Biochemist: A phenylalanine stands out as the only aromatic residue in this largely helical site, amid leucines and many charged side chains. The target is small ribosomal subunit protein bS20 from an Acidobacteriota bacterium, and the binder is an antibody Fv, numbered sequentially along each chain.

Target: MANIKSAAKKARRDVKARLRNRGSRSSLKTQLKSFDALILSGNRAEALKLLPAIFGLVDRAQKTGLIHKNAANRKKSRLSIKVKKLK

Starting Fv: VH: EVQLVQSGGGLVQPGRSLRLSCTASGFTFGNYWMSWVRQAPGKGLEWVGFIIFKMIDYTTEYAASVKGRFTISRDDSKSIAYLQMNSLKTEDTAVYYCTRWQSPDHYWGQGTLVTVSS VL: DVVMTQSPLSLPVTPGEPASISCRSSQSLLSSFGLNYLDWYLQKPGQSPQLLIYLASNRASGVPDRFSGSGSGTDFTLKISRVEAEDVGVYYCMQNIDISNYTFGPGTKVDIK

Modelled complex:
């Protein structure tokens, strides 16, 4: 059973792999979960740097029909709120 | 295709102002943070500042050398980023680049020369 | 401020041979996320800069696999496994761990001898 430290390590590996892998199709839900965990474990400055990459993933998923426009907008809004609250 | 087309440069005297424009196309402009980078003639690259998107309240940051004199803004409805340069000094002479500041796909404008000279 | 240095500042190369450029930072660029916030840019003659490598080791879109980045913390390297004539230009490293003050290295001019 994965703990928070194990989940954080996987999240770091997934972010690195996603940025390297040029937009190949993969589970958006898994990648967004990994990004959420990473953002929540970091400071505000680092989280801000990652938001454009996450927004790009969400936009591609919406364009390809993997998620609805309303769900995409909700995800971006929730992430922005979380990032604004980080120290 | 992503394009950043710049305008607004020129020759000005010290103490005067200029506004540079960077018109974007080929992407959802409002989802990207935008940055300005300058290069003095024969010198290296120097970061000037950035503006983040609306969801983070258009937060800006500036290099110490320009803070208080330069202002970065954007008009998402027109897909334009602006660099307002006030109280210009001769050391501000450079080619100014706007850039879409997001890995893995940074895109850069063609550059706009600003010359500050008596 | 994070100070960036590069070595060498001038690098004459022969096409087909490898090239290597060093970049050092005055502070660690390794974040609590385990990511190194170091980019490499190429500015070809008469052109705008272009991103080559981000997060120390990841190639940007469209960058040939002869380019590779490595390093961690304060010491980073850009390698070109087989230099081509189109690789001529100035190579800059840039730290982006401190978003309130991004800094570039002084550049390494790569030219054909």
């Amino acid at each position: 059973m994965a703990n928070i430290k194990s989940a954080a390590k996987k999240a770091r590996r997934d972010v690195k792999a996603r940025l390297r892998n040029r937009g190949s199709r993969s589970s958006l839900k898994t990648q967004l979960k990994s990004f959420d965990a990473l953002i929540l474990s970091g400071n505000r400055a680092e989280a801000l740097k990652l938001l454009p990459a996450i927004f790009g993933l969400v936009d591609r998923a919406q364009k390809t029909g993997l998620i609805h426009k309303n769900a995409a907008n909700r995800k971006k809004s929730r992430l922005s709120i979380k990032v604004k609250k980080l120290k | 295709e992503v394009q950043l087309v710049q305008s607004g440069g020129g020759l000005v005297q010290p103490g005067r102002s200029l506004r540079l424009s960077c018109t974007a196309s080929g992407f959802t402009f409002g989802n990207y943070w935008m940055s300005w980078v300058r290069q003095a003639p024969g010198k290296g690259l120097e970061w000037v500042g950035f503006i983040i998107f609306k969801m983070i309240d258009y937060t800006t940051e500036y290099a110490a050398s320009v803070k208080g004199r330069f202002t970065i803004s954007r008009d998402d409805s027109k897909s334009i980023a602006y660099l307002q340069m006030n109280s210009l000094k001769t050391e501000d002479t450079a080619v100014y680049y706007c850039t879409r500041w997001q890995s893995p796909d940074h895109y850069w404008g063609q550059g706009t020369l600003v010359t500050v000279s008596s | 401020d994070v100070v960036m240095t590069q070595s060498p500042l001038s690098l004459p190369v022969t096409p087909g041979e490898p090239a290597s450029i060093s970049c050092r930072s005055s502070q660690s660029l390794l974040s609590s996320f385990g990511l190194n916030y170091l980019d490499w840019y190429l500015q070809k003659p008469g052109q705008s800069p272009q991103l080559l490598i981000y997060l120390a080791s990841n190639r940007a879109s469209g960058v040939p696999d002869r380019f590779s980045g490595s390093g961690s913390g304060t010491d980073f390297t850009l390698k070109i496994s087989r230099v081509e004539a189109e690789d001529v230009g100035v190579y800059y490293c840039m730290q982006n761990i401190d978003i309130s003050n991004y800094t570039f290295g002084p550049g390494t001019k790569v030219d054909i001898k």

Structural biologist: Every structure and binding outcome we discuss is predicted by computation, and none is measured. Each variant is compared with the parent sequence, meaning the best design up to that point.

Biochemist: What does VL p.Tyr37Phe do, in CDR-L1?

Structural biologist: Predicted affinity falls. The tyrosine hydrogen-bonds to target Glu46 and rests against that residue and target Lys49. Phenylalanine keeps the ring but lacks the hydroxyl, and the variant has no reliable pose. I infer that the bond to the carboxylate matters.

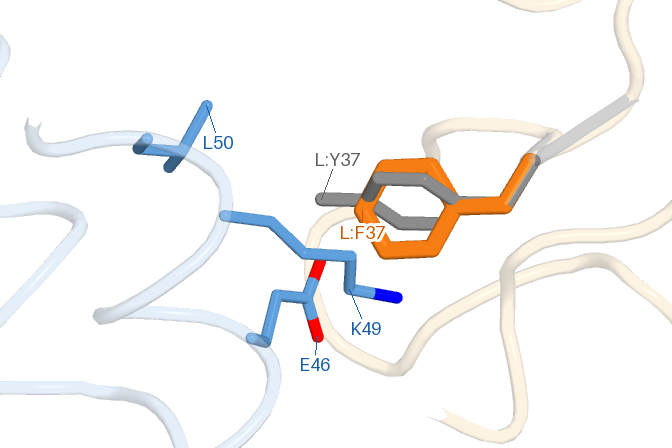
VL p.Tyr37Phe overlaid on the parent pose near target Glu46 and Lys49, with the old side chain gray, the new one orange and target residues blue. In every panel, a dashed line is a polar contact in that particular model; the discussion ignores those that don't recur across predictions.

Biochemist: And VL p.Tyr54Met in the framework, with VL p.Asn58Trp in CDR-L2?

Structural biologist: The pair scores below the parent sequence. Neither original residue touches the target consistently, and the variant's placement is uncertain, so the contacts don't explain the loss.

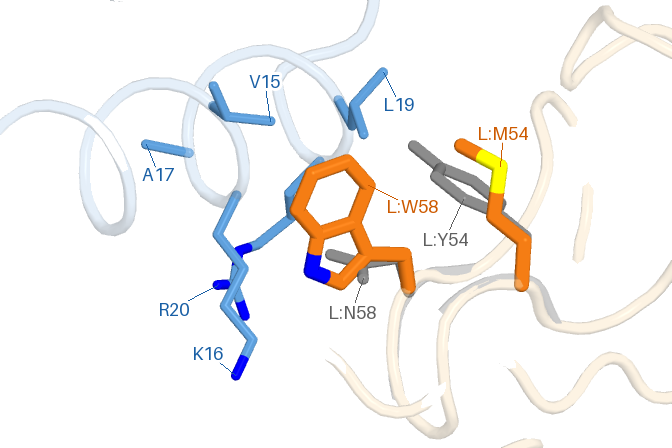
VL p.Tyr54Met and p.Asn58Trp overlaid on the parent pose near target Lys16, Leu19 and Arg20.

Biochemist: How about VL p.Ser31Glu, in CDR-L1?

Structural biologist: Computed binding goes down. The serine hydrogen-bonds to target Glu46, while the glutamate version finds no dependable pose. Replacing a small donor with a longer, negative side chain probably sets two carboxylates against each other.

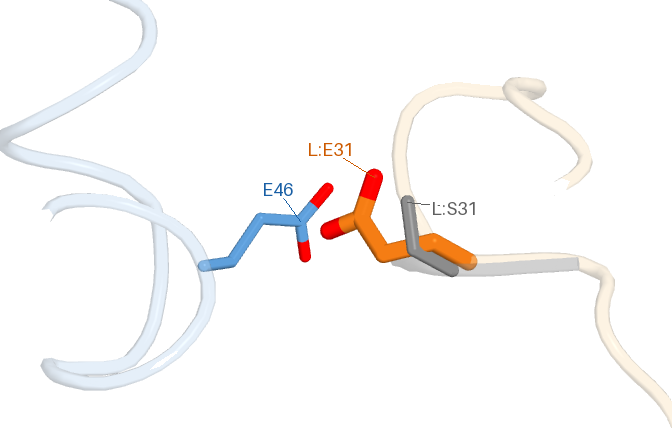
VL p.Ser31Glu overlaid on the parent pose beside target Glu46.

Biochemist: What happens with VH p.Met55Leu, in CDR-H2?

Structural biologist: Predicted affinity rises, and this becomes the parent sequence. Leucine lies against target Phe55 and Lys76, as methionine does. The pose shifts, however, adding contacts from VH Asn31 to target Phe55 and from VH Tyr32 and Phe53 to target Pro52. The branched, less flexible side chain may let the neighbouring loops settle onto this hydrophobic patch.

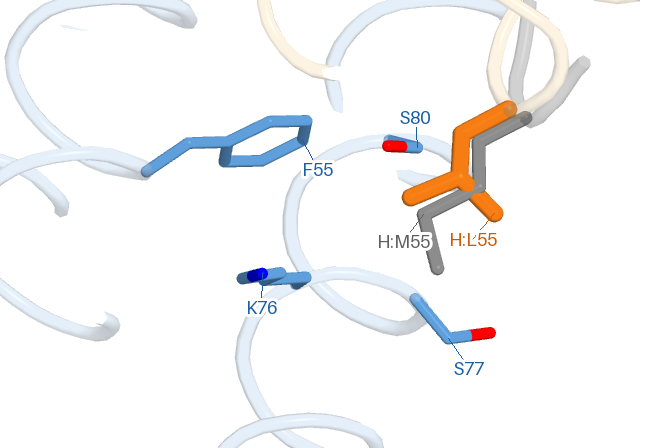
VH p.Met55Leu with target Phe55, Lys76, Ser77 and Ser80.

Biochemist: What about VL p.Tyr37Phe on this new background?

Structural biologist: Predicted binding is much weaker. The tyrosine still bonds to target Glu46 and leans on target Lys49, and phenylalanine again leaves the complex without a convincing arrangement. The same result on two backgrounds strengthens the case for the hydroxyl.

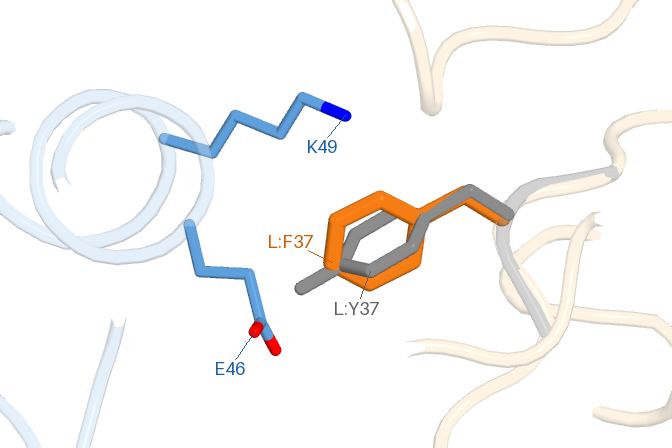
VL p.Tyr37Phe overlaid on the parent pose near target Glu46 and Lys49.

Biochemist: Suppose we combine VH p.Gln102Val in CDR-H3 with VL p.Gly34Asp in CDR-L1.

Structural biologist: That is predicted to be very damaging. The glutamine sits against target Pro52, the glycine has no steady partner, and the variant can't be placed with confidence. Valine may be too short, or the light-chain loop may need glycine's flexibility; the pair doesn't separate these possibilities.

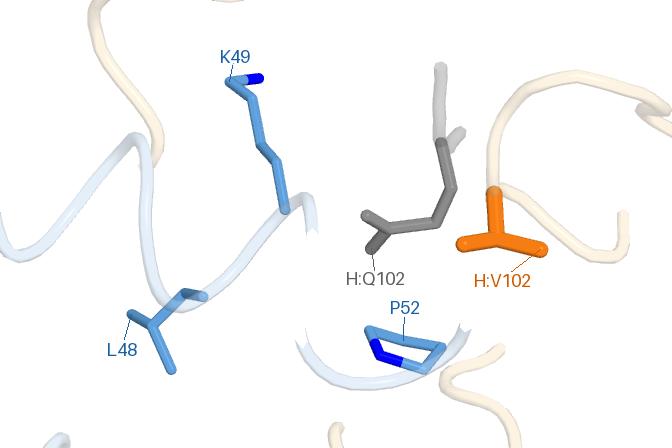
VH p.Gln102Val with target Leu48, Lys49 and Pro52.

Biochemist: And VL p.Leu35Lys with VL p.Tyr37Lys, both in CDR-L1?

Structural biologist: Computed binding goes down sharply. In the parent sequence, the leucine touches target Arg12 and the tyrosine engages target Glu46 and Lys49. No trustworthy pose emerges with the lysines. One could in principle pair with the glutamate, but two more positive charges near basic target residues, plus the loss of the ring, plausibly outweigh that.

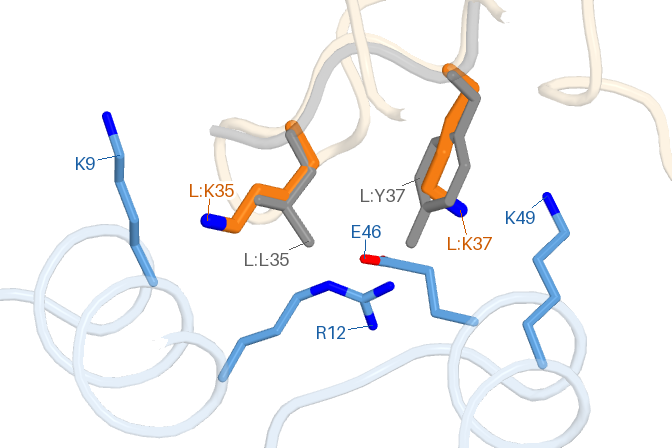
VL p.Leu35Lys and p.Tyr37Lys overlaid on the parent pose near target Arg12, Glu46 and Lys49.

Biochemist: Where do VH p.Asn31Phe in CDR-H1 and VH p.Asp57Pro in CDR-H2 leave us?

Structural biologist: Far below the parent sequence in predicted affinity. The asparagine touches target Phe55 and hydrogen-bonds to target Asp59, and the aspartate forms a salt bridge with target Lys84. Neither new side chain can make those polar interactions, and proline also constrains the backbone. The pose becomes uncertain, and either mutation could be responsible.

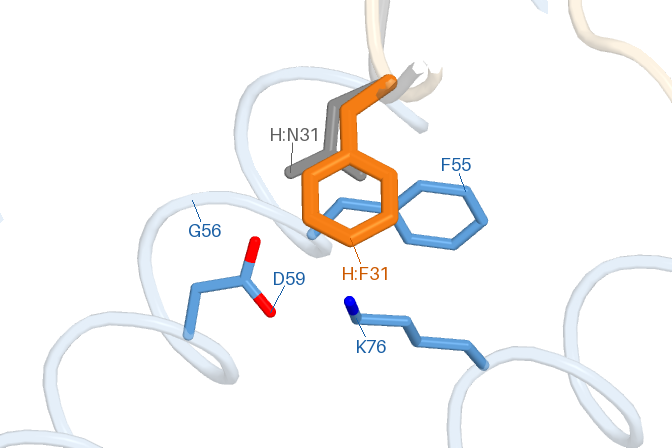
VH p.Asn31Phe overlaid on the parent pose near target Phe55, Asp59 and Lys76.

Biochemist: What does VH p.Asp57Gly do alone?

Structural biologist: It scores far below the parent sequence. Glycine removes the carboxylate that pairs with target Lys84, and no firm pose remains. This single mutation suggests that the salt bridge is an anchor, although a looser loop could contribute too.

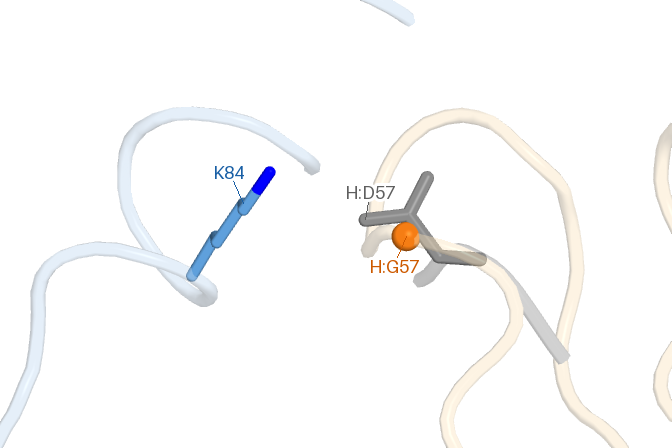
VH p.Asp57Gly with target Lys84.

Biochemist: Take VH p.Tyr32Ile in CDR-H1 together with VH p.Phe53Val in CDR-H2.

Structural biologist: Predicted affinity falls steeply. Both rings lie on target Pro52, and the phenylalanine also covers target Leu51 and Phe55. The variant has no well-defined position on the target. Smaller branched side chains probably can't span this patch, though I can't say which ring is missed more.

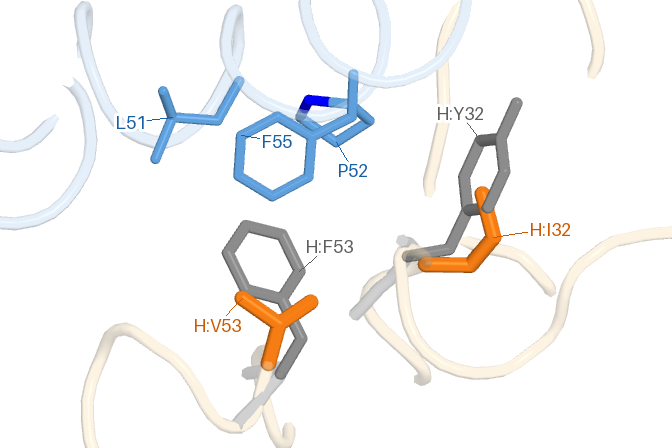
VH p.Tyr32Ile and p.Phe53Val overlaid on the parent pose near target Leu51, Pro52 and Phe55.

Biochemist: How does VL p.Tyr37Gly fare?

Structural biologist: Predicted binding is far weaker. Glycine offers neither the hydroxyl for target Glu46 nor the ring that meets target Lys49, and the docking is unreliable. Taken with the phenylalanine and lysine variants, this suggests that the position needs a donor held at tyrosine's reach.

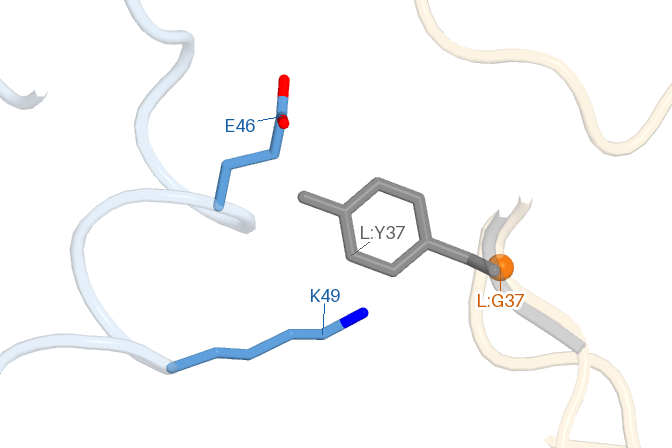
VL p.Tyr37Gly overlaid on the parent pose near target Glu46 and Lys49.

Biochemist: What about VH p.Gly30Asn in CDR-H1 with VL p.Ile99Leu in CDR-L3?

Structural biologist: The combination is predicted to be advantageous, and both mutations enter the parent sequence. VH position 30 has no consistent target contact before or after. At VL position 99, isoleucine by now touches only target Ala45, whereas leucine also reaches target Lys49. Branching farther from the backbone may suit the lysine's hydrocarbon stem, but an indirect contribution from the asparagine remains possible.

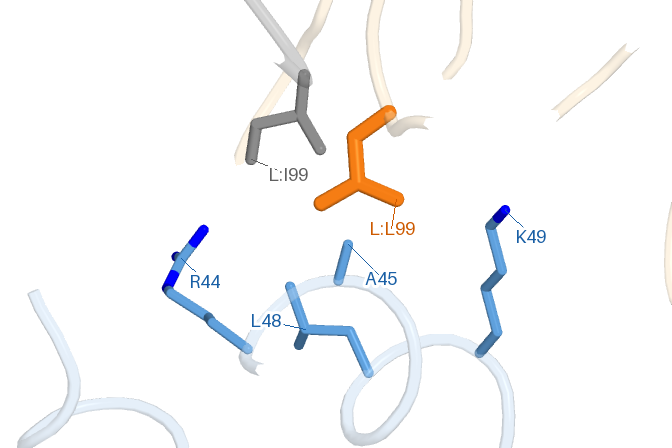
VL p.Ile99Leu with target Ala45, Leu48 and Lys49.

Biochemist: And VL p.Phe33Asn, in CDR-L1?

Structural biologist: Computed binding goes down a long way. The phenylalanine nestles among target Arg12, Val15, Leu38 and Ser41. Asparagine gives up those contacts and hydrogen-bonds to target Glu46 instead. Apparently one more polar bond is poor compensation for a well-packed ring.

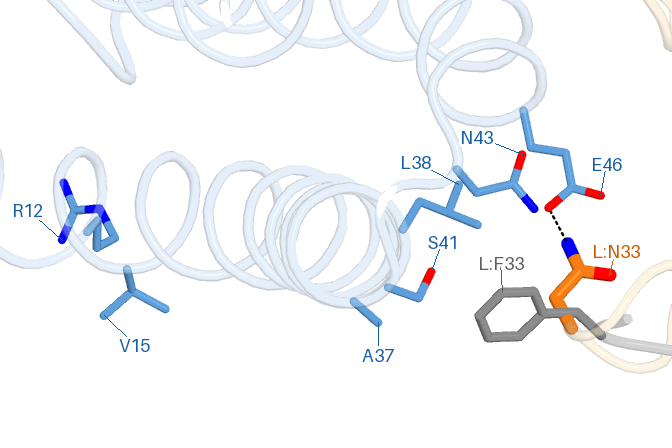
VL p.Phe33Asn with target Arg12, Val15, Leu38, Ser41 and Glu46.

Biochemist: What comes of VH p.Asn31Ser with VL p.Leu35Phe?

Structural biologist: This variant scores below the parent sequence. Serine keeps the asparagine's contact with target Phe55 and its hydrogen bonds, which now involve both target Asp59 and Lys76. The leucine lies along target Lys16, Leu19 and Arg20; phenylalanine keeps the first but trades the others for target Arg12 and Leu50. VH Leu55 also picks up target Ser77. The ring may fit less well than leucine, but the contacts don't settle the cause.

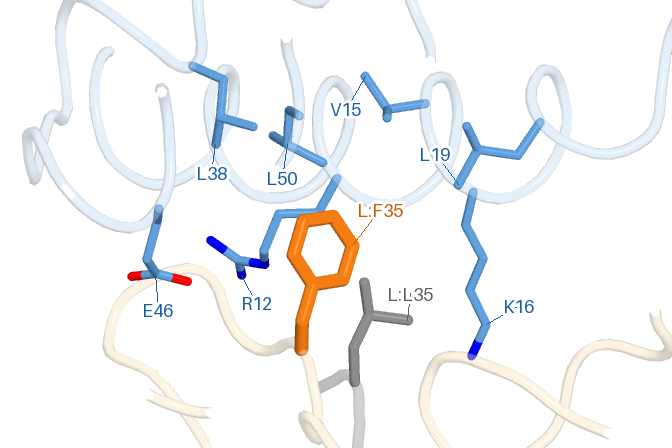
VL p.Leu35Phe with target Arg12, Lys16, Leu19 and Leu50.

Biochemist: And VH p.Pro104Glu in CDR-H3 with VL p.Ile97Leu in CDR-L3?

Structural biologist: Predicted binding is stronger, so both are carried forward. Glutamate rests against target Gly23, as proline does. The isoleucine only grazes target Lys49, whereas the leucine makes a backbone hydrogen bond to it, hinting at a better-seated loop. VL Tyr37 also gains a hydrogen bond to target Arg22. A negative charge may suit this basic target, but the glutamate shows no salt bridge, and neither mutation can take sole credit.

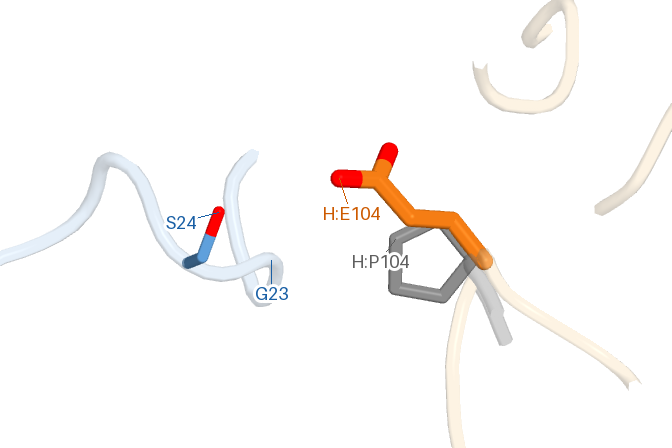
VH p.Pro104Glu with target Gly23 and Ser24.

Biochemist: Which design is best overall?

Structural biologist: That one, carrying VH p.Gly30Asn, p.Met55Leu and p.Pro104Glu with VL p.Ile97Leu and p.Ile99Leu. Its modelled interface is confident, and its predicted binding is far stronger than that of the starting Fv.

Final Fv: VH: EVQLVQSGGGLVQPGRSLRLSCTASGFTFNNYWMSWVRQAPGKGLEWVGFIIFKLIDYTTEYAASVKGRFTISRDDSKSIAYLQMNSLKTEDTAVYYCTRWQSEDHYWGQGTLVTVSS VL: DVVMTQSPLSLPVTPGEPASISCRSSQSLLSSFGLNYLDWYLQKPGQSPQLLIYLASNRASGVPDRFSGSGSGTDFTLKISRVEAEDVGVYYCMQNLDLSNYTFGPGTKVDIK

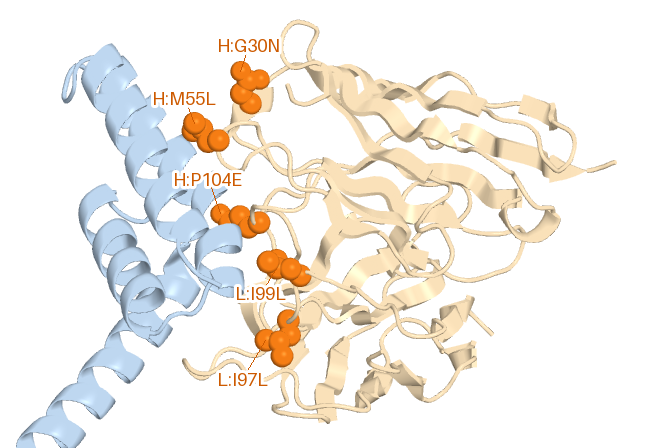
The whole final complex, with the target pale blue, the binder pale orange and side chains that differ from the start as orange spheres.

Biochemist: So what does this target want from a binder?

Structural biologist: The predictions favor hydrophobic cover with well-placed polar anchors. On VH, aromatic Trp33 and Phe53, with aliphatic Leu55 and Ile56, cover the target surface around Leu48, Leu51, Pro52 and Phe55. VH Asp57 supplies a negative charge for target Lys84, and polar VH Asn31 bonds to target Asp59 and Lys76.

On VL, they favor the hydroxyls of Ser31 and Tyr37 facing target Glu46, and the ring of Phe33 against target Val15 and Leu38. VL Leu97 and Leu99, each introduced alongside another mutation, help hold target Lys49 through backbone bonding and packing respectively.

They argue against removing the VL Tyr37 hydroxyl or the VH Asp57 carboxylate, putting an acid at VL position 31, and trading a packed ring for a small side chain. With less certainty, they also discourage adding lysines to CDR-L1, which faces a basic stretch of the target.